A seminar on one minibinder and its zinc finger target

The target is a small CPxCG-related zinc finger protein from Haloprofundus, and its sequence reads: MDPTTGAMDPKTKRQHECAIAVPRTERDAAVELIRDDILSELTEECPECGHYATLSTYEPTFFEGRDPEKISVAFTCPSCEWPIGLNL

The binder is a minibinder of 77 residues, and the design we started from reads: NPSRSAFAFLSRERLEKLRSLVANTIEVVEADIRITEEELRRAGGGEEAEELRRDLANLRKALEMLNRMYRNVEAIL

The two are predicted to dock like this:
Amino acid sequence: MDPTTGAMDPKTKRQHECAIAVPRTERDAAVELIRDDILSELTEECPECGHYATLSTYEPTFFEGRDPEKISVAFTCPSCEWPIGLNL
Amino acid sequence: NPSRSAFAFLSRERLEKLRSLVANTIEVVEADIRITEEELRRAGGGEEAEELRRDLANLRKALEMLNRMYRNVEAIL
Repeated sequence: MDPTTGAMDPKTKRQHECAIAVPRTERDAAVELIRDDILSELTEECPECGHYATLSTYEPTFFEGRDPEKISVAFTCPSCEWPIGLNL
Repeated sequence: NPSRSAFAFLSRERLEKLRSLVANTIEVVEADIRITEEELRRAGGGEEAEELRRDLANLRKALEMLNRMYRNVEAIL
């Protein structure tokens, strides 16, 4: 987890806001569920850059939080890397 | 919310897994909120306190999103 010591760029801050935290042992299964089962049914414009694509083409980005047993994942636009919200 | 229709086509097993992942994430965010609140109490004032308040606001927005997602999944199950 990044320290809270200064200005975090907007993309990284958005990534933390949009992430799902999963047990490390379930990382691949969680990506499959979200990307392949949910995001594959959605085609939308990236709100940041306008890239129009099926959301299953968004790339999983992994990062660590405070709990060493878990890994966080956010799904980011393949064109500009802006994270997508999962309030679907 | 038109996006919620994507959840309606998932099998019960998939919905239960999604609920579990969202619940796990809620726990993580709630813990981070409590830690950030404590750090804010120790900081007093100034730039450090202002940054922690911004972090806390962002965490609360994330928690609100997660709670909505949890309720949407529950409504289908």

The site on the target combines helices, a strand and loops. Its greasy part includes Leu33, Ile34 and Ile38, with Ala21 and Val22 on the strand nearby. Charged residues surround it: Glu17, Glu26, Asp37 and Glu41 are acidic, Lys13, Arg14, Arg66 and Lys70 basic. The chain's end, around Leu86 to Leu88, also takes part. The binder's second helix supplied most of the starting contacts, with help from its first and third helices.

Every structure and every binding effect described here was computed, and only experiments could confirm them. I'll call the running best "the parent".

1. The first mutant carried R14N, K17T and E39A, all on the binder's second helix. A note on these replacements: together they greatly weakened predicted affinity for the target, so the parent stayed. In the parent, Arg14 paired with target Asp37, Lys17 with target Glu26, and Glu39 with target Arg66. All three new side chains are uncharged, so lost charge pairing probably contributed, though the mutant had no pose reliable enough to inspect.

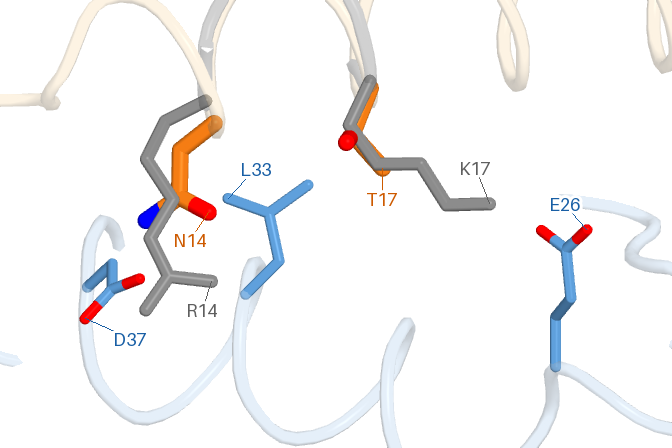
R14N and K17T laid onto the parent's pose, with old side chains gray, new ones orange and target residues Glu26, Leu33 and Asp37 blue. These views use one predicted model apiece and draw its polar contacts as dashes; the text goes by what most predictions agree on, which may be fewer bonds.

2. The next mutant carried A62L and M65R on the third helix. Taken together, the pair appeared to disfavor binding strongly in the predictions, and the parent stayed. Ala62 had only grazed target Glu17, and Met65 had grazed Glu17 and Asn87. The new side chains are both larger, and crowding is possible, but without a dependable pose the cause stays open.

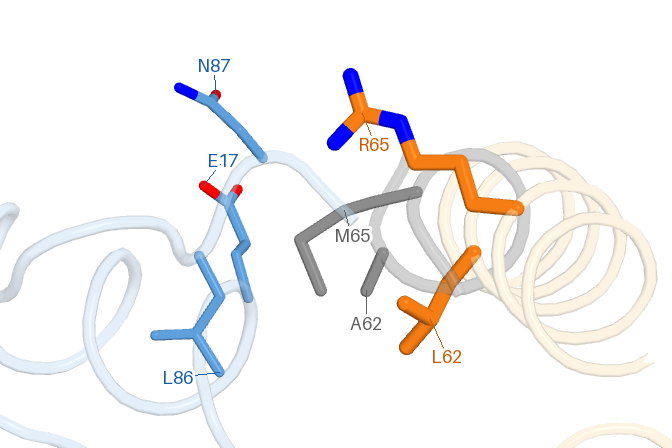
A62L and M65R beside target residues Glu17, Leu86 and Asn87.

3. Here the replacements were A6E on the first helix and L52V on the third. Binding was evaluated for the pair, which hurt it badly by prediction; the parent was kept. Ala6 had packed against target Leu42, while Leu52 had no steady contact with the target. A charged glutamate probably suits a leucine neighbor poorly, but the modelled placement was too uncertain to show it.

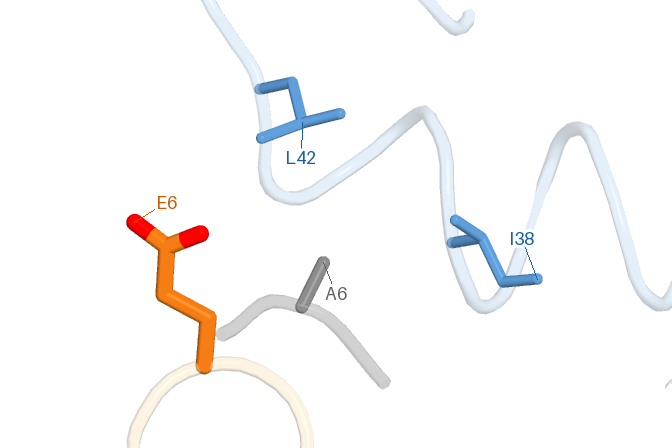
A6E laid onto the parent's pose, near target residues Ile38 and Leu42.

4. This mutant combined F7A on the first helix with K17Q and E39I on the second. A note on the trio: it weakened predicted affinity by a large margin, and the parent stayed. Phe7 had packed on target Ile38, Lys17 had paired with Glu26 and lain against Leu33, and Glu39 had paired with Arg66. The mutant probably gave up both greasy surface and charge, though no trustworthy pose shows which loss mattered.

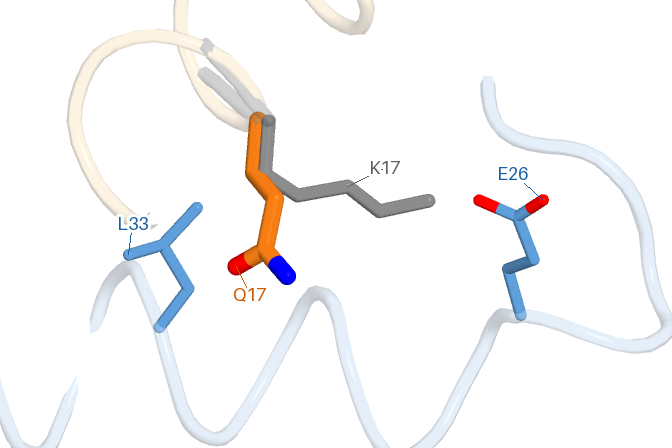
K17Q laid onto the parent's pose, with target residues Glu26 and Leu33.

5. V28L and I35Y came next, both on the second helix. Taken together, they appeared to disfavor binding in the predictions, plainly but less severely than the mutants so far, and the parent stayed. Val28 had rested on target Ala21, and Ile35 on target Arg66. Both replacements are bulkier, so a tighter fit than these spots allow is one possible reason; the model settled on no clear pose.

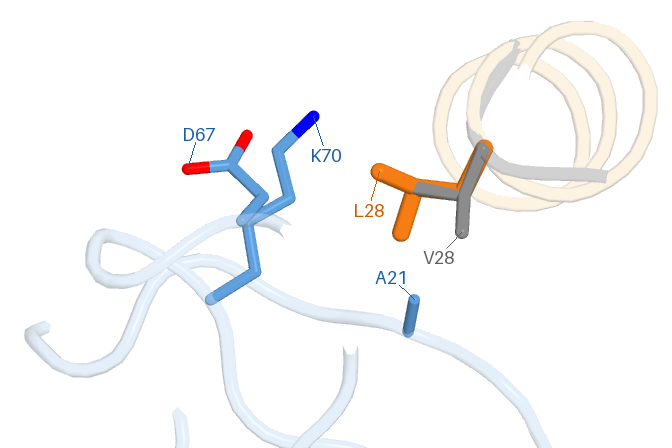
V28L laid onto the parent's pose, near target residues Ala21, Asp67 and Lys70.

6. This mutant had S3Q in the opening loop, F7K on the first helix and N24D on the second. Binding was evaluated for all three at once, and they hurt it severely by prediction; the parent was kept. Ser3 had touched target Leu88, Phe7 had packed on Ile38, and Asn24 had lightly met Ala21, Pro23 and Lys70. Putting a charged lysine where an aromatic ring met isoleucine is a likely problem, but the pose was again unreliable.

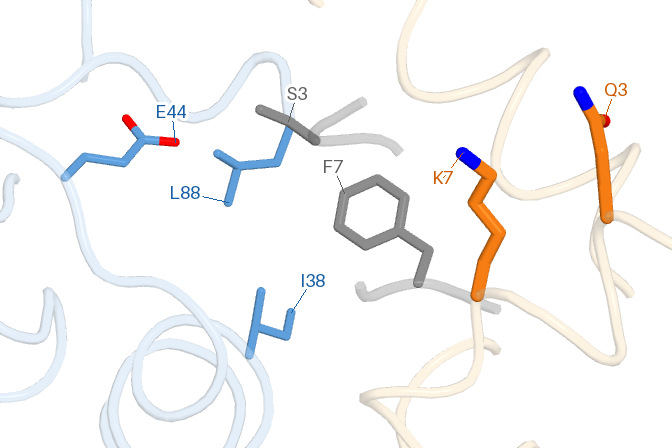
S3Q and F7K laid onto the parent's pose, with target residues Ile38, Glu44 and Leu88.

7. The replacements were R14K on the second helix, with N58S and M65R on the third. A note on this set: it improved predicted affinity for the target, and the mutant became the new parent. Lys14 kept the salt bridge to target Asp37 and the packing on Leu33. Ser58 exchanged Asn58's contact with Lys13 for a hydrogen bond to Glu17. Arg65 sat near target Arg14, a like charge, so it is not an obvious source of the gain. Elsewhere, the binder's Asn72 gained a hydrogen bond to the backbone of Leu88.

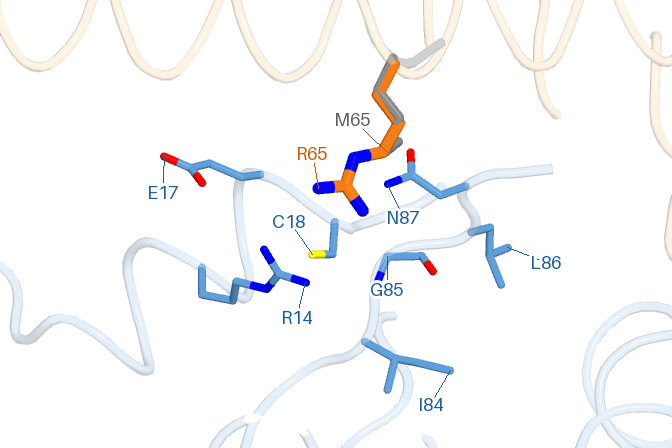
M65R with target residues Arg14, Glu17, Cys18, Ile84, Gly85, Leu86 and Asn87.

8. Next came L18F and V22I on the second helix and K61R on the third. Taken together, they appeared to favor binding in the predictions, and this mutant became the parent. Leu18 had packed on target Leu33 and Ile38; Phe18 met Ile34, Ile38 and Leu88. Arg61 formed a salt bridge with Glu17, which Lys61 had only grazed. Position 22 touched nothing steadily before or after. The larger aromatic and the new charge pair both plausibly helped, but they were not tested apart.

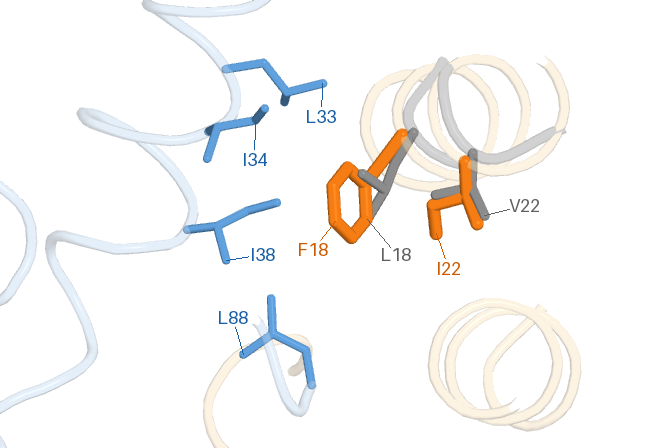
L18F and V22I with target residues Leu33, Ile34, Ile38 and Leu88.

9. This mutant carried S3W in the opening loop, with L21N and T25Y on the second helix. Binding was evaluated for the three, which hurt it badly by prediction; the parent was kept. Ser3 had no steady contact by now. Leu21 had packed on target Val22 and Ala30, and Thr25 on Ile20 and Ala21, with a hydrogen bond to Ala21's backbone. Polar asparagine probably suits that greasy patch poorly, though no firm pose emerged.

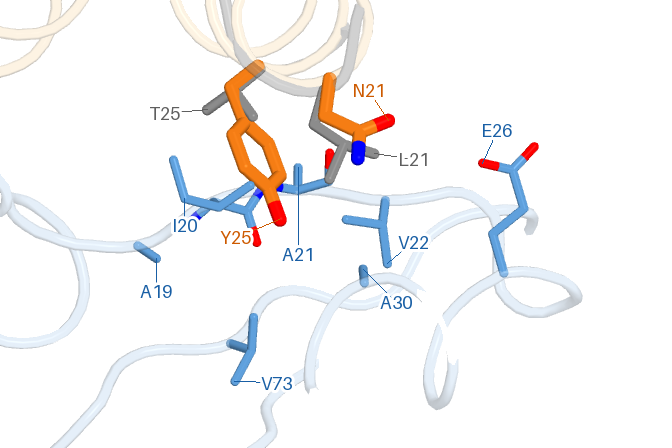
L21N and T25Y laid onto the parent's pose, with target residues Ala19, Ile20, Ala21, Val22, Glu26, Ala30 and Val73.

10. The replacements were S3P in the loop and K14N on the second helix. A note on the pair: it greatly weakened predicted affinity, and the parent stayed. This time the contacts could be read. Asn14 still packed on target Leu33 and hydrogen-bonded to Asp37, but the salt bridge was gone. Lys17 also lost its pairing with Glu26, and Met69 its packing on Leu88, while Glu39 gained a salt bridge with Arg66. Losing the positive charge at 14 probably mattered.

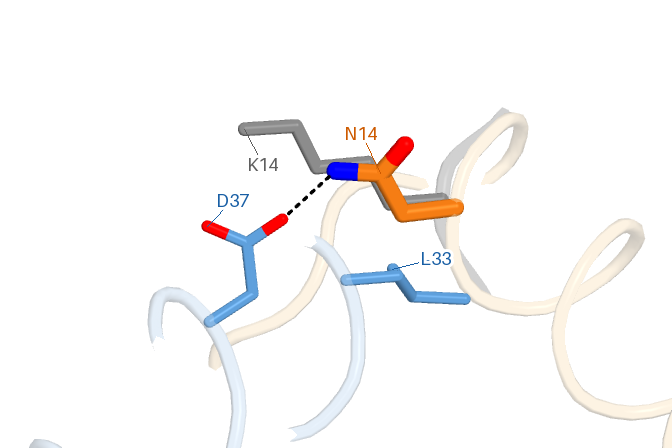
K14N with target residues Leu33 and Asp37.

11. K17L, on the second helix, was paired with R68N on the third. Taken together, they appeared close to binding-neutral in the predictions, and the parent stayed. Leu17 lost the salt bridge to target Glu26 but still packed on Leu33, which may explain why little changed. Arg68 had only brushed Asn87 and Leu88, and Asn68 touched nothing steadily. Phe7 gained packing on Ile38, while Met69 lost its contact with Leu88.

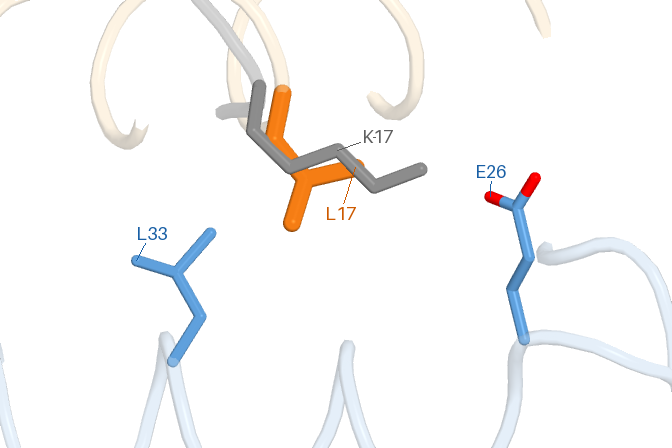
K17L with target residues Glu26 and Leu33.

12. Here A6L on the first helix joined D32Y on the second. Binding was evaluated for the pair, which neither helped nor hurt it noticeably by prediction; the parent was kept. Leu6 moved from Ala6's contact with target Leu42 to Ile38, Glu41 and Leu88. Tyr32 replaced a salt bridge to Arg66 with packing and a hydrogen bond to that residue's backbone. Phe18 lost its contact with Ile34, so the gains and losses may have offset each other.

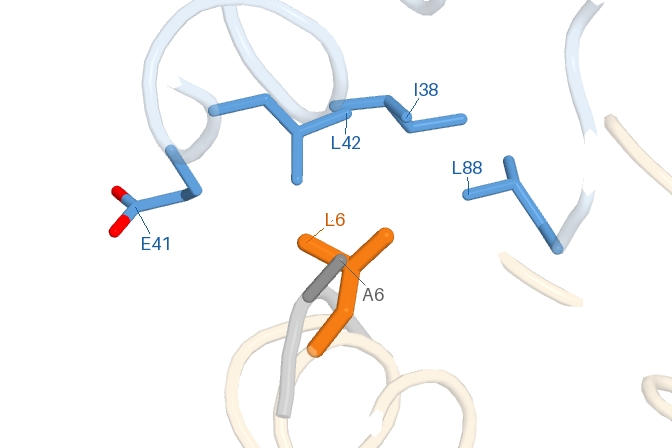
A6L with target residues Ile38, Glu41, Leu42 and Leu88.

13. The replacements were D32Q on the second helix and R61N on the third. A note on these: together they weakened predicted affinity, and the parent stayed. Gln32 kept a hydrogen bond to target Arg66 but not the salt bridge, and Asn61 lost Glu17 altogether. Asn24 also lost its hydrogen bonds to Ala21's backbone and to Lys70. Two charge pairs disappeared at once, a likely reason for the decline.

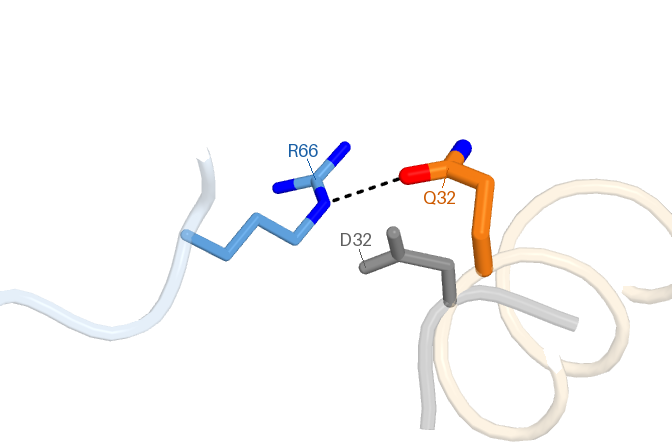
D32Q with target residue Arg66.

14. K14T and T25K followed, both on the second helix. Taken together, they appeared to disfavor binding strongly in the predictions, and the parent stayed. The binder settled into a different pose, with Thr14 hydrogen-bonded to target Glu26 and Lys25 packed on Leu42. The parent's Lys14 pairing with Asp37 and Thr25 contacts with Ile20 and Ala21 were gone. Uncharged threonine cannot replace that salt bridge, but the shift prevents a finer reading.

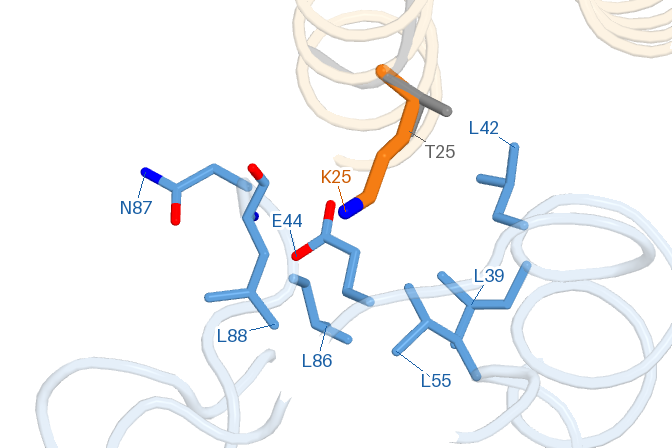
T25K, with the old binder laid onto the new pose, near target residues Leu39, Leu42, Glu44, Leu55, Leu86, Asn87 and Leu88.

15. This mutant carried L10T, in a loop, with T25R and D32S on the second helix. Binding was evaluated for all three, which hurt it severely by prediction; the parent was kept. Leu10 had packed on target Asp37 and Ile38, Thr25 had met Ile20 and Ala21, and Asp32 had paired with Arg66. Large, charged arginine probably fits poorly where small threonine sat, but no dependable pose was available to check.

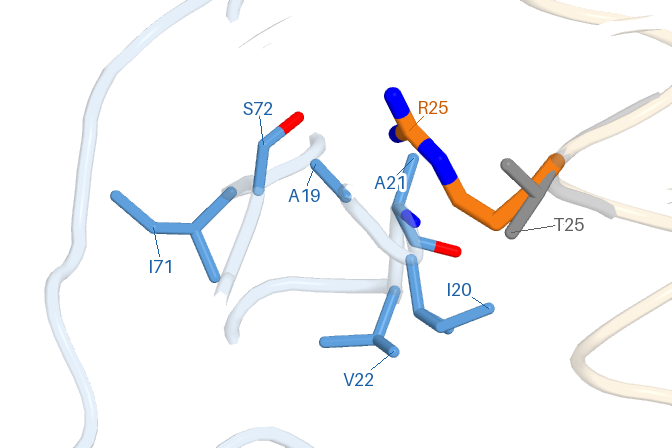
T25R laid onto the parent's pose, with target residues Ala19, Ile20, Ala21, Val22, Ile71 and Ser72.

16. F9R, in a loop, was tried with D32Y on the second helix. A note on the pair: it left predicted affinity about as it was, and the parent stayed. Arg9 kept Phe9's packing on target Glu41 and added a salt bridge. Tyr32 packed on Asp2, Pro3 and Arg66 and hydrogen-bonded to Arg66's backbone, in place of Asp32's salt bridge. Ala6 lost its contact with Leu42. The contacts don't explain why the additions brought no gain.

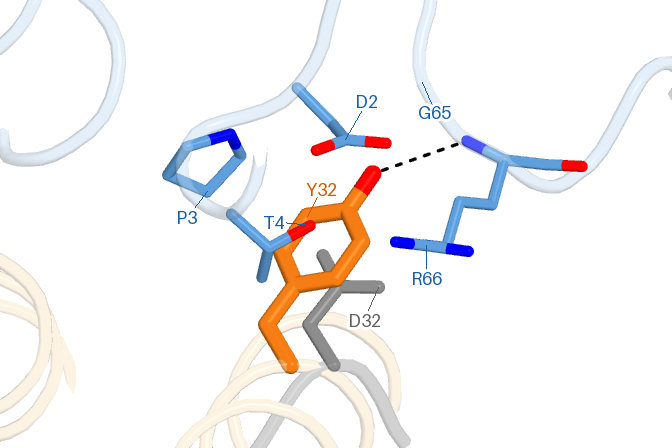
D32Y with target residues Asp2, Pro3, Thr4, Gly65 and Arg66.

17. R54I and V73I were both on the third helix. Taken together, they appeared to favor binding in the predictions, and the mutant became the parent. Arg54 had sat near target Lys13, positive beside positive, and Ile54 made no steady contact. Position 73 touched nothing steadily before or after. Met69 gained packing on Asn87. Relief of the like-charge clash is a reasonable inference, not a proven cause.

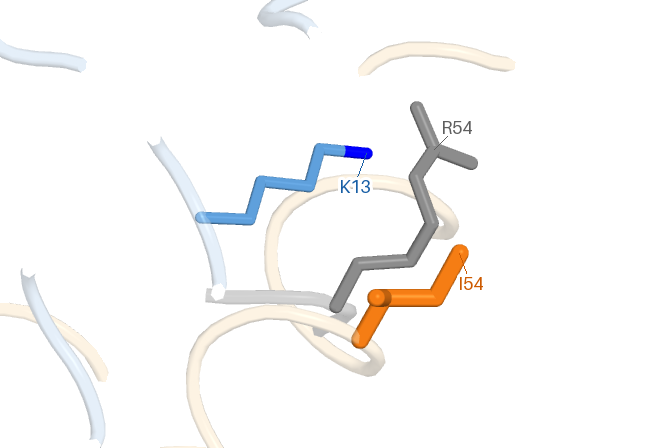
R54I with target residue Lys13.

18. The replacements were N24G and T25S, neighbors on the second helix. Binding was evaluated for the pair, which helped it by prediction, and the mutant became the parent. Asn24 had hydrogen-bonded to target Lys70 and to Ala21's backbone; Gly24 barely met either residue. Ser25 kept Thr25's packing on Ile20 and Ala21 and its hydrogen bond to Ala21's backbone. The listed contacts don't explain the gain, since on balance they shrank.

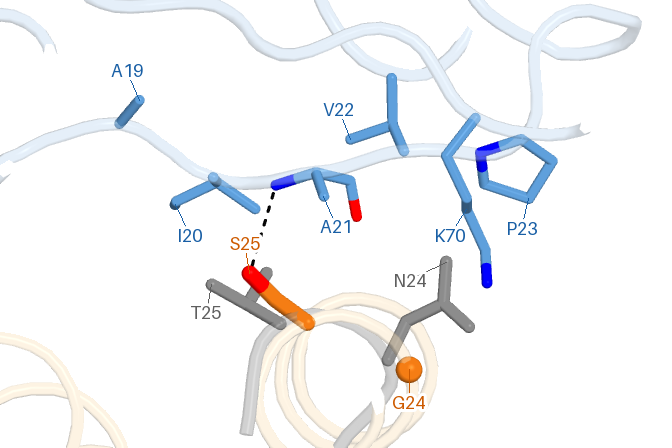
N24G and T25S with target residues Ala19, Ile20, Ala21, Val22, Pro23 and Lys70.

That last mutant was the best overall, predicted to bind far better than the starting design, with a confidently modelled interface. Its sequence reads: NPSRSAFAFLSREKLEKFRSLIAGSIEVVEADIRITEEELRRAGGGEEAEELRIDLASLRRALERLNRMYRNIEAIL

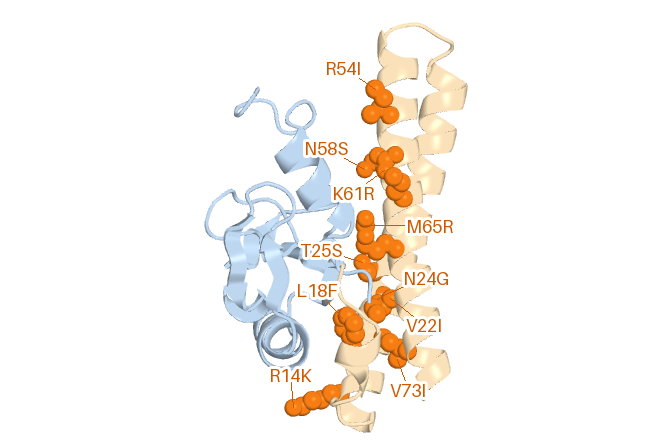
The whole final complex, with the target pale blue, the binder pale orange and the side chains that differ from the start shown as orange spheres.

So what did the predictions favor for this target? Most edits came in groups, so these lessons are tentative.

The second helix carried the center of the interface. Position 14 favored a long, basic side chain facing target Asp37: arginine and lysine both served, while every mutant with asparagine or threonine there fell far behind. Position 17 seemed to need contact with Leu33 more than charge, since leucine was tolerated, whereas threonine and glutamine appeared only in poor mutants. Position 18 suited a large greasy residue, and phenylalanine arrived with a gain. Position 21 was best left as leucine. Position 25 favored small serine or threonine; tyrosine, lysine and arginine all appeared in much weaker mutants.

Toward target Arg66, an acid at 32 worked and tyrosine was tolerated, while glutamine and serine came with losses. Glu39 offered a second acid there, though its value was never isolated.

On the third helix, serine at 58 and arginine at 61 both met Glu17. Arginine at 65 was ambiguous, appearing in one poor mutant and one improved one. On the first helix, position 7 favored phenylalanine over alanine or lysine, and position 6 accepted alanine or leucine but fared badly with glutamate.

What to avoid, then, is charge against the greasy patch, bulk beside Ala21, and positive charge near Lys13 that pairs with nothing.